A nanobody against a HIT family protein

The target was a HIT family protein from Gammaproteobacteria: MYNHEPKNYSCPFCRMSQNGISQENDIVYEADNVFACISLDHHENSGPTFLVVPKLHVENIYDITDELLSEVMKVAKSIAIQARELWDTDGITIWQHNEPSGSQDVWHLHVHVKCRFAGDNLYASKNIKTEDALRNSWARELRTHLSLSQEI

The starting nanobody, numbered sequentially along its chain, was: QVQLQESGGGSVQPGGSLTLSCAASGYTFSSYSMGWFRQAPGKENEGVAAITPFGGRTTYADSVKGRFTISRDNAKDTVYLRMNSLKPEDTAIYYCASGGWSILQAENVAYWGQGTQVTVSS

This is the structural model for those sequences.
Amino acid sequence: MYNHEPKNYSCPFCRMSQNGISQENDIVYEADNVFACISLDHHENSGPTFLVVPKLHVENIYDITDELLSEVMKVAKSIAIQARELWDTDGITIWQHNEPSGSQDVWHLHVHVKCRFAGDNLYASKNIKTEDALRNSWARELRTHLSLSQEI
Amino acid sequence: QVQLQESGGGSVQPGGSLTLSCAASGYTFSSYSMGWFRQAPGKENEGVAAITPFGGRTTYADSVKGRFTISRDNAKDTVYLRMNSLKPEDTAIYYCASGGWSILQAENVAYWGQGTQVTVSS
Repeated sequence: MYNHEPKNYSCPFCRMSQNGISQENDIVYEADNVFACISLDHHENSGPTFLVVPKLHVENIYDITDELLSEVMKVAKSIAIQARELWDTDGITIWQHNEPSGSQDVWHLHVHVKCRFAGDNLYASKNIKTEDALRNSWARELRTHLSLSQEI
Repeated sequence: QVQLQESGGGSVQPGGSLTLSCAASGYTFSSYSMGWFRQAPGKENEGVAAITPFGGRTTYADSVKGRFTISRDNAKDTVYLRMNSLKPEDTAIYYCASGGWSILQAENVAYWGQGTQVTVSS
């Protein structure tokens, strides 16, 4: 079985999507079927990670429809472009995890958009909790930038 | 208890130089951008210079380009502003700032220093 969600799962992304975008939360983008938020964690010496999430509760890449996956990936692309423009990153890494052996630990599909800089050594660096003040600053910067661009 | 403590302010004649320092503590300095703002009497707060934690990318206000240089030392948790060719219009209280990576807008600043006075007069 490739589905690992326990019965009566309290999905953090479903709860988050009901709150909507605001100046005081982690959500940086919201559309009809997709939202994006800043991760609670970042890799040491790397930039922020943004998560692009379908509003529909779907656990993994096996269960999502092609149409919704396309919407998710279009938003991920737009966030990658806007983050690169906003912070002049040296690169963007995109990944998505499925099943425990694929490093999934939240049972709702989310695409990671990771801001990269030369020499940050992402794959050997620790994933650490982002201090609240830094996370809030990063989220506000991108949220404001996205609202001005209207390219999503 | 986050602290940003500026030093190096003072009085200098036009054409002179000063270097400001800002020592940071109580947070993970190496993850934040650092910057300097200034507020002259009767004027709004102005972003002067900023430097990112990686790659040393710098941004300057047009009024100071070519005269001011921002730098940082992550091993000492310190940011510097070297100010050359100072003019009377550079007279202001200078504030150290810390935040995400686009901090030349005051609304993006997470932490502020207490300020240090720079006076440029004959």

No experiments were involved, so every structure and binding effect described here is a computational prediction.

The first mutant was Tyr27Asp + Arg57Leu. In the nanobody's CDR1, Tyr27 only grazed target Glu131, while Arg57 in CDR2 formed salt bridges with target Asp88 and Asp90 and lay against Phe117. The pair was predicted to destabilize the complex severely, and no reliable pose emerged. Leucine cannot pair with those aspartates, and Asp27 may have repelled Glu131, but the two effects could not be separated.

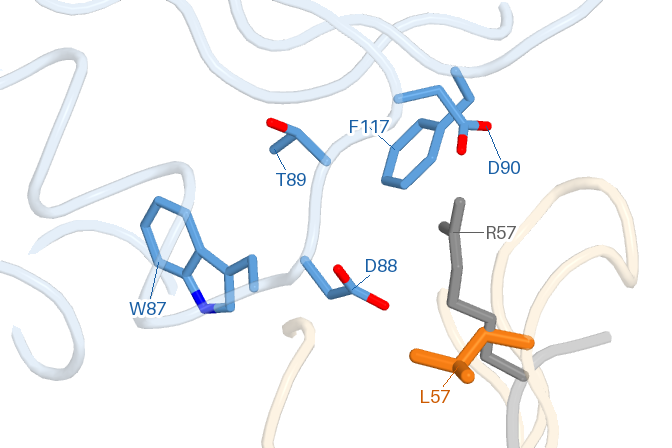
Arg57Leu near target Asp88, Asp90 and Phe117, with the old side chain gray, the new one orange and target residues blue. The close-ups each come from a single predicted structure, whose polar contacts are dashed; only those that persist from model to model count as bonds in the text.

Phe54Val altered a CDR2 ring that rested on target Asn45, Ser46 and Phe117. This mutant was predicted to bind worse. Valine still reached Asn45 and Phe117 but lost Ser46, and hydrogen bonds gained elsewhere did not compensate. The smaller side chain probably covered too little of these loops.

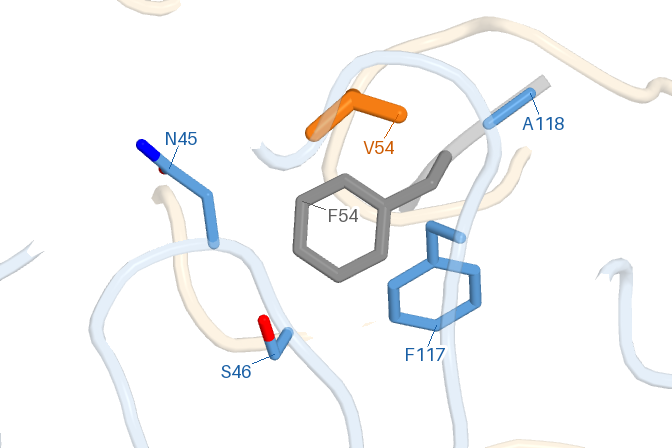
Phe54Val beside target Asn45, Ser46 and Phe117.

Phe54Ala cut the same ring, with the same target partners, down to a methyl group. Predicted binding was far worse, and the nanobody could not be placed with confidence. Together with the valine result, this suggested that the site needed substantial bulk.

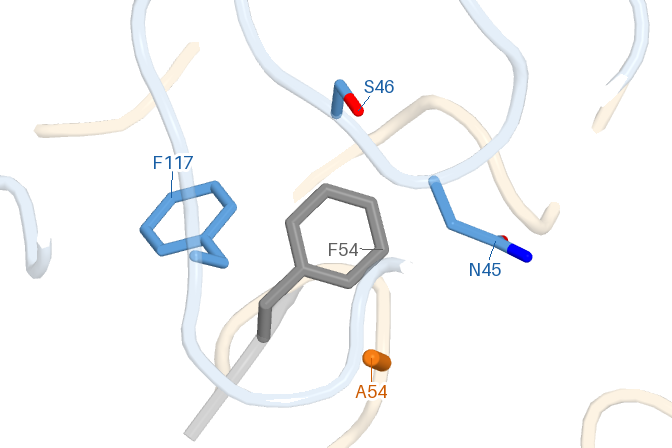
Phe54Ala with target Asn45, Ser46 and Phe117.

In CDR3 came Trp101Ala. The tryptophan lay against target Gly47, Pro48, Trp87, Phe117 and Trp138, and its backbone hydrogen-bonded to Glu141. The replacement was predicted to destabilize the complex greatly. No dependable pose was found, perhaps because alanine left this largely aromatic pocket empty.

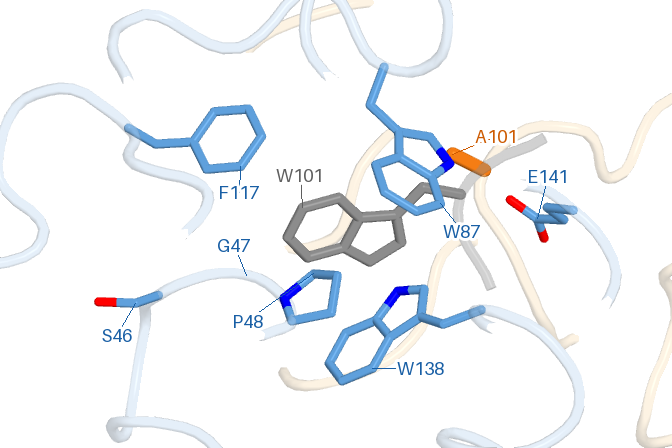
Trp101Ala, laid onto the earlier pose, among target Pro48, Trp87, Phe117 and Trp138.

Trp101Asn put a small amide in place of the indole in that pocket. It was predicted to bind better and became the parent sequence. Asparagine touched target Trp87 and hydrogen-bonded to Glu141 and the Leu86 backbone. Meanwhile, nanobody Phe54 gained contact with target Gly47 and Trp138, and nanobody Ser31 bonded to target His42. Tryptophan may have been too large to let its neighbors settle.

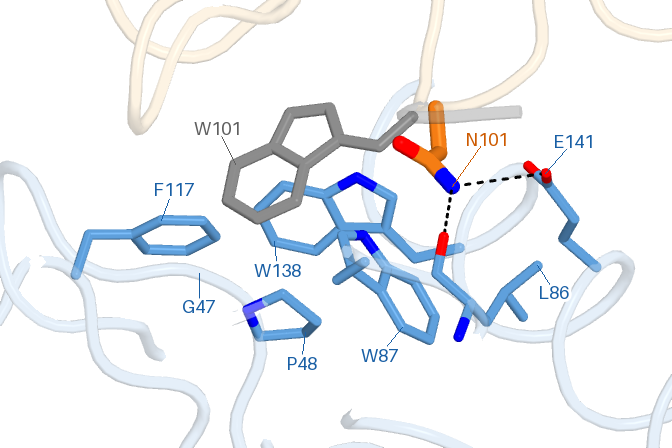
Trp101Asn with target Leu86, Trp87, Trp138 and Glu141.

Gly55Leu added a side chain in CDR2, where glycine just brushed target Phe117. The mutant was predicted to bind much worse. Leucine did lie against Phe117, but nanobody Arg57 lost its own contact with that ring. The leucine may have crowded the arginine, or the turn may have needed glycine's backbone freedom.

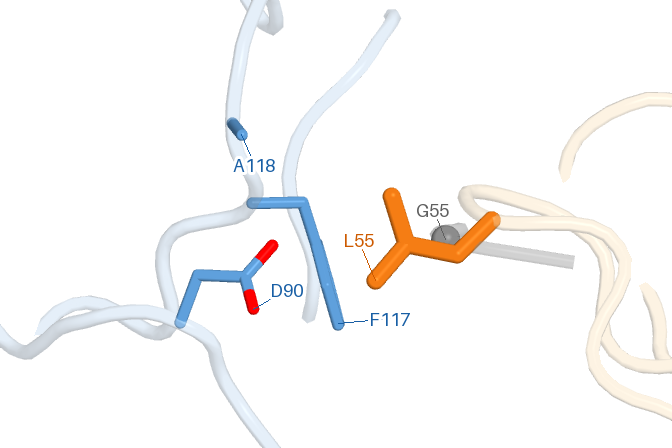
Gly55Leu near target Asp90, Phe117 and Ala118.

Next was Asn101Ile, which removed the amide that touched target Trp87 and bonded to Leu86 and Glu141. This replacement was predicted to stabilize the complex and was carried forward. Isoleucine nestled against target Pro48, Trp87 and Trp138, with its backbone bonded to Glu141. Some contacts elsewhere disappeared, including that of nanobody Ser31 with target His42. A medium-sized hydrocarbon apparently suited the pocket better than a polar group did.

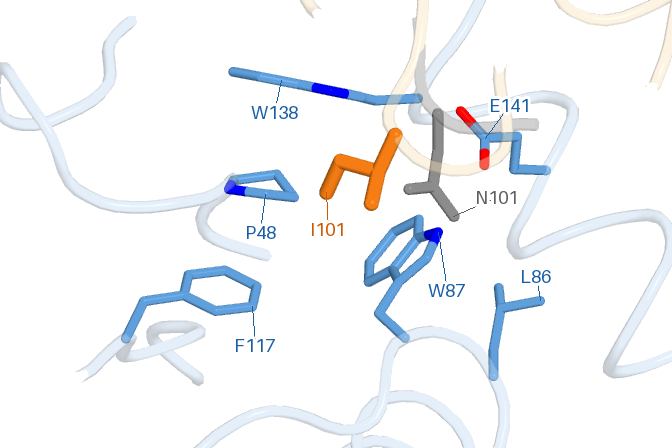
Asn101Ile among target Pro48, Trp87, Trp138 and Glu141.

Ile101Arg introduced a long, charged side chain where isoleucine met target Pro48, Trp87 and Trp138. The prediction was for far worse binding, without a trustworthy pose. Burying a charge among those rings was probably too costly, even with target Glu141 nearby.

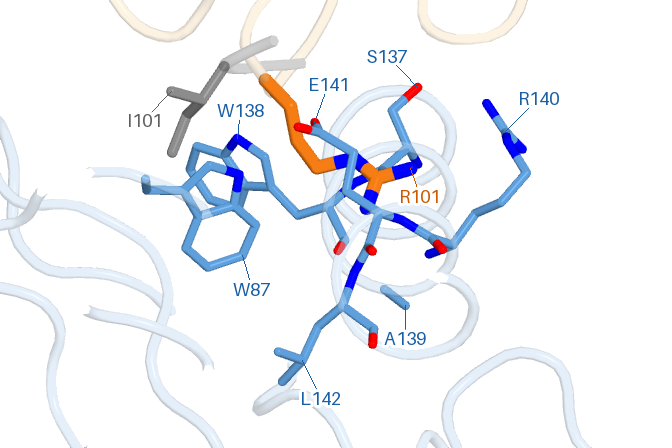
Ile101Arg, laid onto the earlier pose, near target Trp87, Trp138 and Glu141.

Further along CDR3, Asn108Arg replaced a residue that leaned on target Glu141. It was predicted to destabilize the complex sharply. A salt bridge might have seemed possible, but no convincing pose resulted. Arginine may have lacked room against the helix, or been repelled by target Arg140.

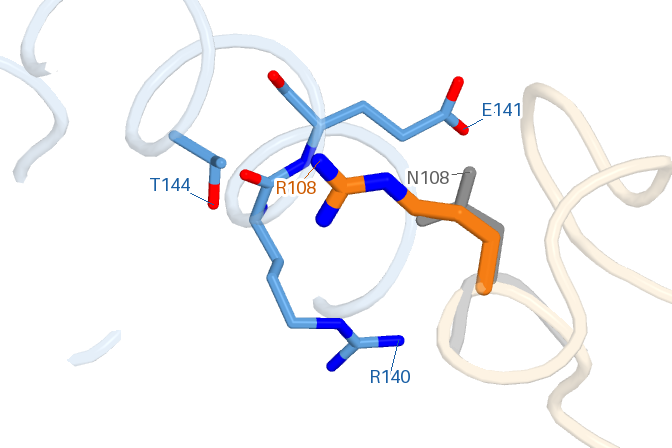
Asn108Arg, laid onto the earlier pose, beside target Arg140, Glu141 and Thr144.

Ser102Asn + Asn108Ser changed two CDR3 residues around target Glu141: Ser102 hydrogen-bonded to it, and Asn108 rested against it. The double mutant was predicted to bind better, so it became the parent sequence. Asn102 kept a backbone bond to Glu141 and reached the backbone of target Leu86. Ser108 bonded to target Glu141 and, through its backbone, Ser137, while nanobody Ile101 gained contact with target Phe117. The richer hydrogen-bond network plausibly helped, though neither replacement could be credited alone.

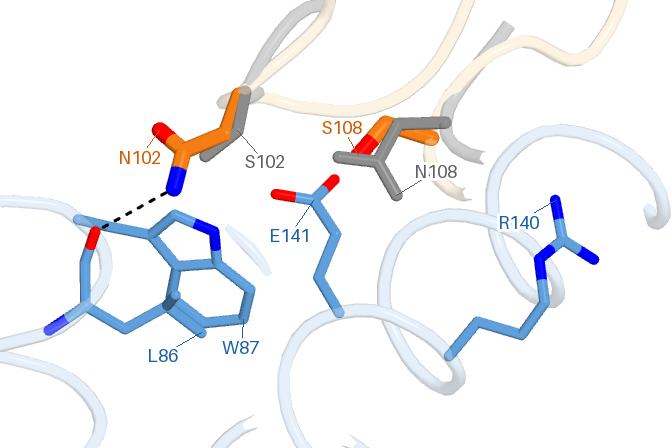
Ser102Asn + Asn108Ser with target Leu86, Trp87, Arg140 and Glu141.

Phe54Thr returned to the CDR2 ring, which by now covered target Asn45, Ser46, Gly47 and Phe117. Worse binding was predicted. Threonine retained only Asn45, and new contacts from nanobody Arg57 and Ala110 did not make up the loss. Like valine and alanine, it seemed too small to span the site.

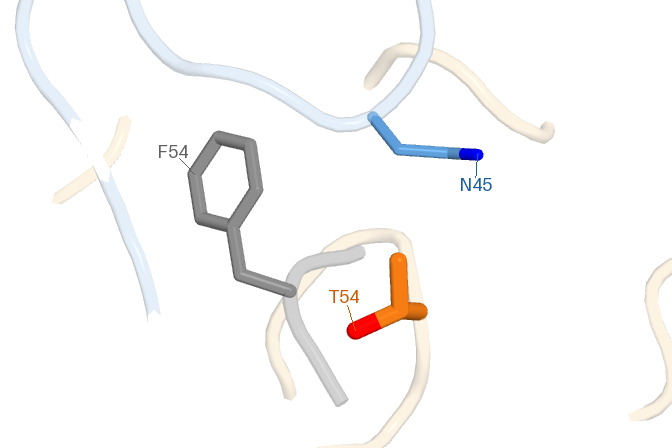
Phe54Thr beside target Asn45, with the old nanobody laid onto the new pose.

In CDR1, Thr28Asn replaced a residue that bonded to target Glu131 through both backbone and side chain. Predicted binding stayed about the same, and the parent sequence was kept. Only the backbone bond survived, which suggested that the threonine hydroxyl contributed little.

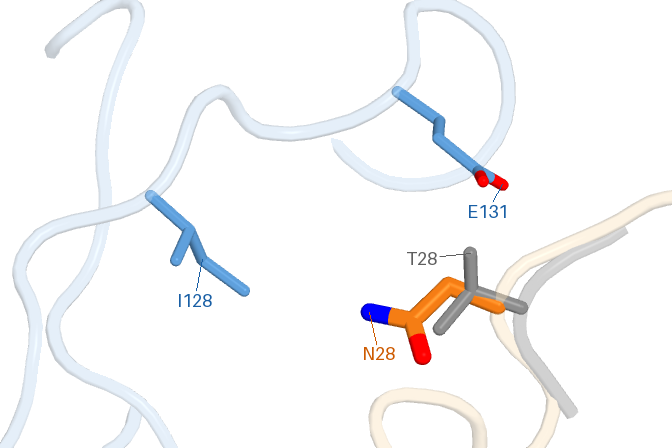
Thr28Asn near target Ile128 and Glu131.

Ile101Arg was then tried in the updated parent sequence, where isoleucine touched target Trp87, Phe117 and Trp138. Once more it was predicted to bind far worse, with no reliable pose. The changes at nanobody positions 102 and 108 had apparently made the pocket no more hospitable to arginine.

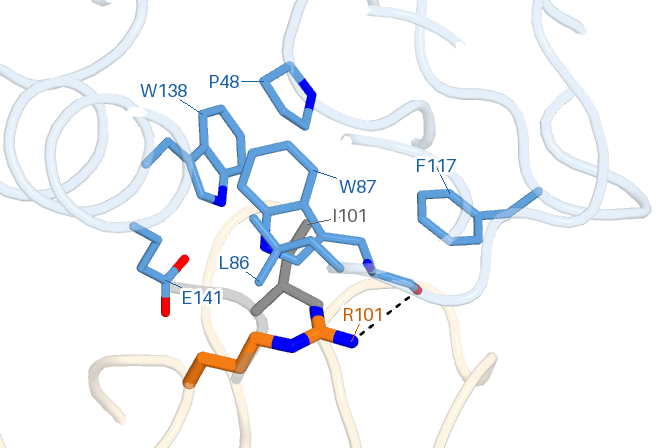
Ile101Arg among target Trp87, Phe117, Trp138 and Glu141.

Ser31Arg lengthened a CDR1 residue that had only fleeting contact with target His42, Leu134 and Trp138. It was predicted to leave stability essentially unchanged and was not adopted. Arginine did form a salt bridge with target Glu44 and touched Ile128. The new contacts did not explain the flat result, although exposed salt bridges often yield little because water competes for both charges.

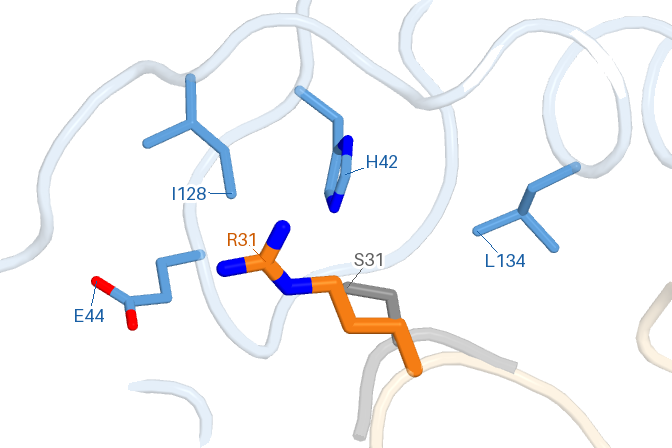
Ser31Arg with target His42, Glu44, Ile128 and Leu134.

Phe54Arg + Asn102Ile replaced both the ring covering target Asn45, Ser46, Gly47 and Phe117 and the asparagine bonded to target Leu86 and Glu141. Together they were predicted to destabilize the complex heavily. Arg54 paired with target Asp90 and retained Phe117, while Ile102 touched Leu86 without bonding to it. The nanobody shifted, and its Thr28 and Tyr32 lost their hydrogen bonds to target Glu131. That displacement probably outweighed the new salt bridge, but either replacement could have caused it.

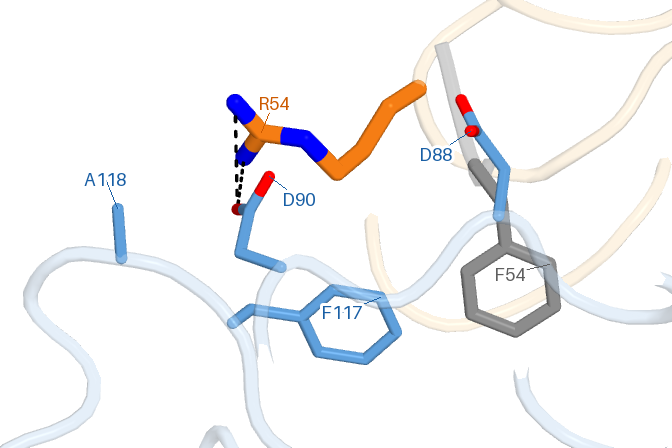
Phe54Arg near target Asp88, Asp90 and Phe117, with the old nanobody laid onto the new pose.

Tyr111Asn removed a CDR3 ring that sat on target Ala133. The mutant was predicted to bind worse. Asparagine made no lasting contact with the target, so the tyrosine had probably provided useful cover for this small nonpolar spot on the helix.

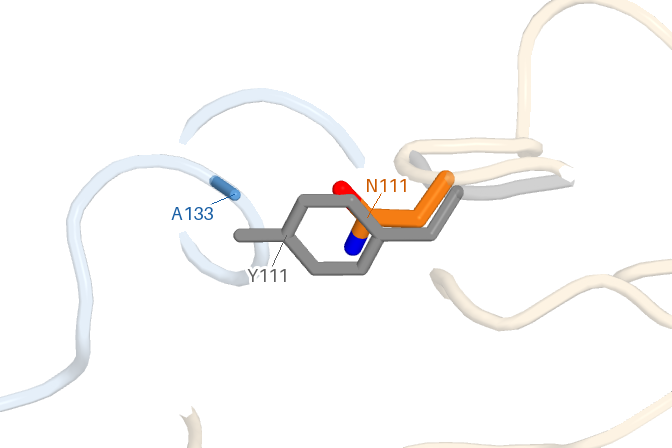
Tyr111Asn beside target Ala133.

Tyr27Val changed the CDR1 residue that skimmed target Glu131. No appreciable change in binding was predicted, and the parent sequence stayed. Valine was equally peripheral, although nanobody Ser31 and Ala110 gained contacts with target His42 and Ala133, respectively. The aromatic ring thus appeared dispensable here.

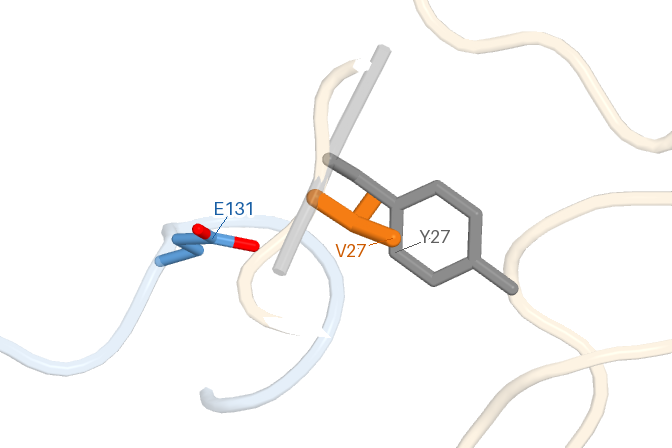
Tyr27Val beside target Glu131.

The best design overall carried Trp101Ile + Ser102Asn + Asn108Ser, all in CDR3. It had a confidently modelled interface and was predicted to bind far better than the starting nanobody.

Its sequence was: QVQLQESGGGSVQPGGSLTLSCAASGYTFSSYSMGWFRQAPGKENEGVAAITPFGGRTTYADSVKGRFTISRDNAKDTVYLRMNSLKPEDTAIYYCASGGINILQAESVAYWGQGTQVTVSS

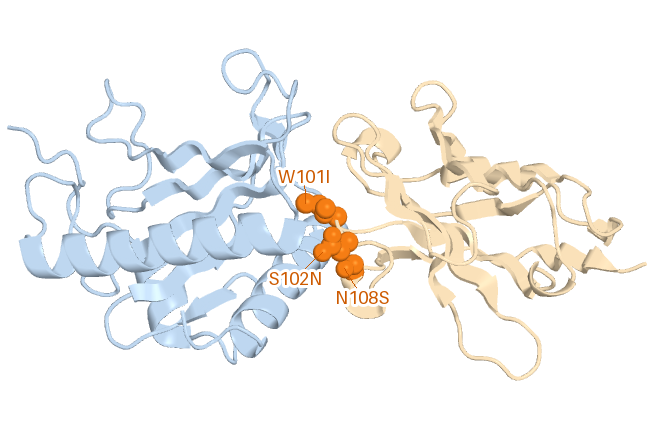
The final complex, with the target pale blue, the nanobody pale orange and the side chains that differ from the start as orange spheres.

For this target, the predictions favored a medium-sized hydrophobic side chain at nanobody position 101, facing target Trp87, Phe117 and Trp138. Isoleucine did better than asparagine, which did better than tryptophan, while alanine and arginine fared very poorly. Around that pocket, they favored the compact polar pair Asn102 and Ser108, bonding to target Leu86, Ser137 and Glu141.

They also favored keeping the nanobody's aromatic Phe54 over the target's Asn45 to Gly47 stretch and Phe117, Tyr111 over target Ala133, and glycine at position 55. Nanobody Arg57 paired with target Asp90, and Thr28 and Tyr32 held target Glu131, though Arg57 was never changed alone and Tyr32 was not varied. Positions 27, 28 and 31 tolerated the single replacements tried without predicted benefit. The changes to avoid were shrinking the rings at 54 and 111, putting leucine at 55, and placing arginine at 101 or 108, however inviting the nearby glutamate looked.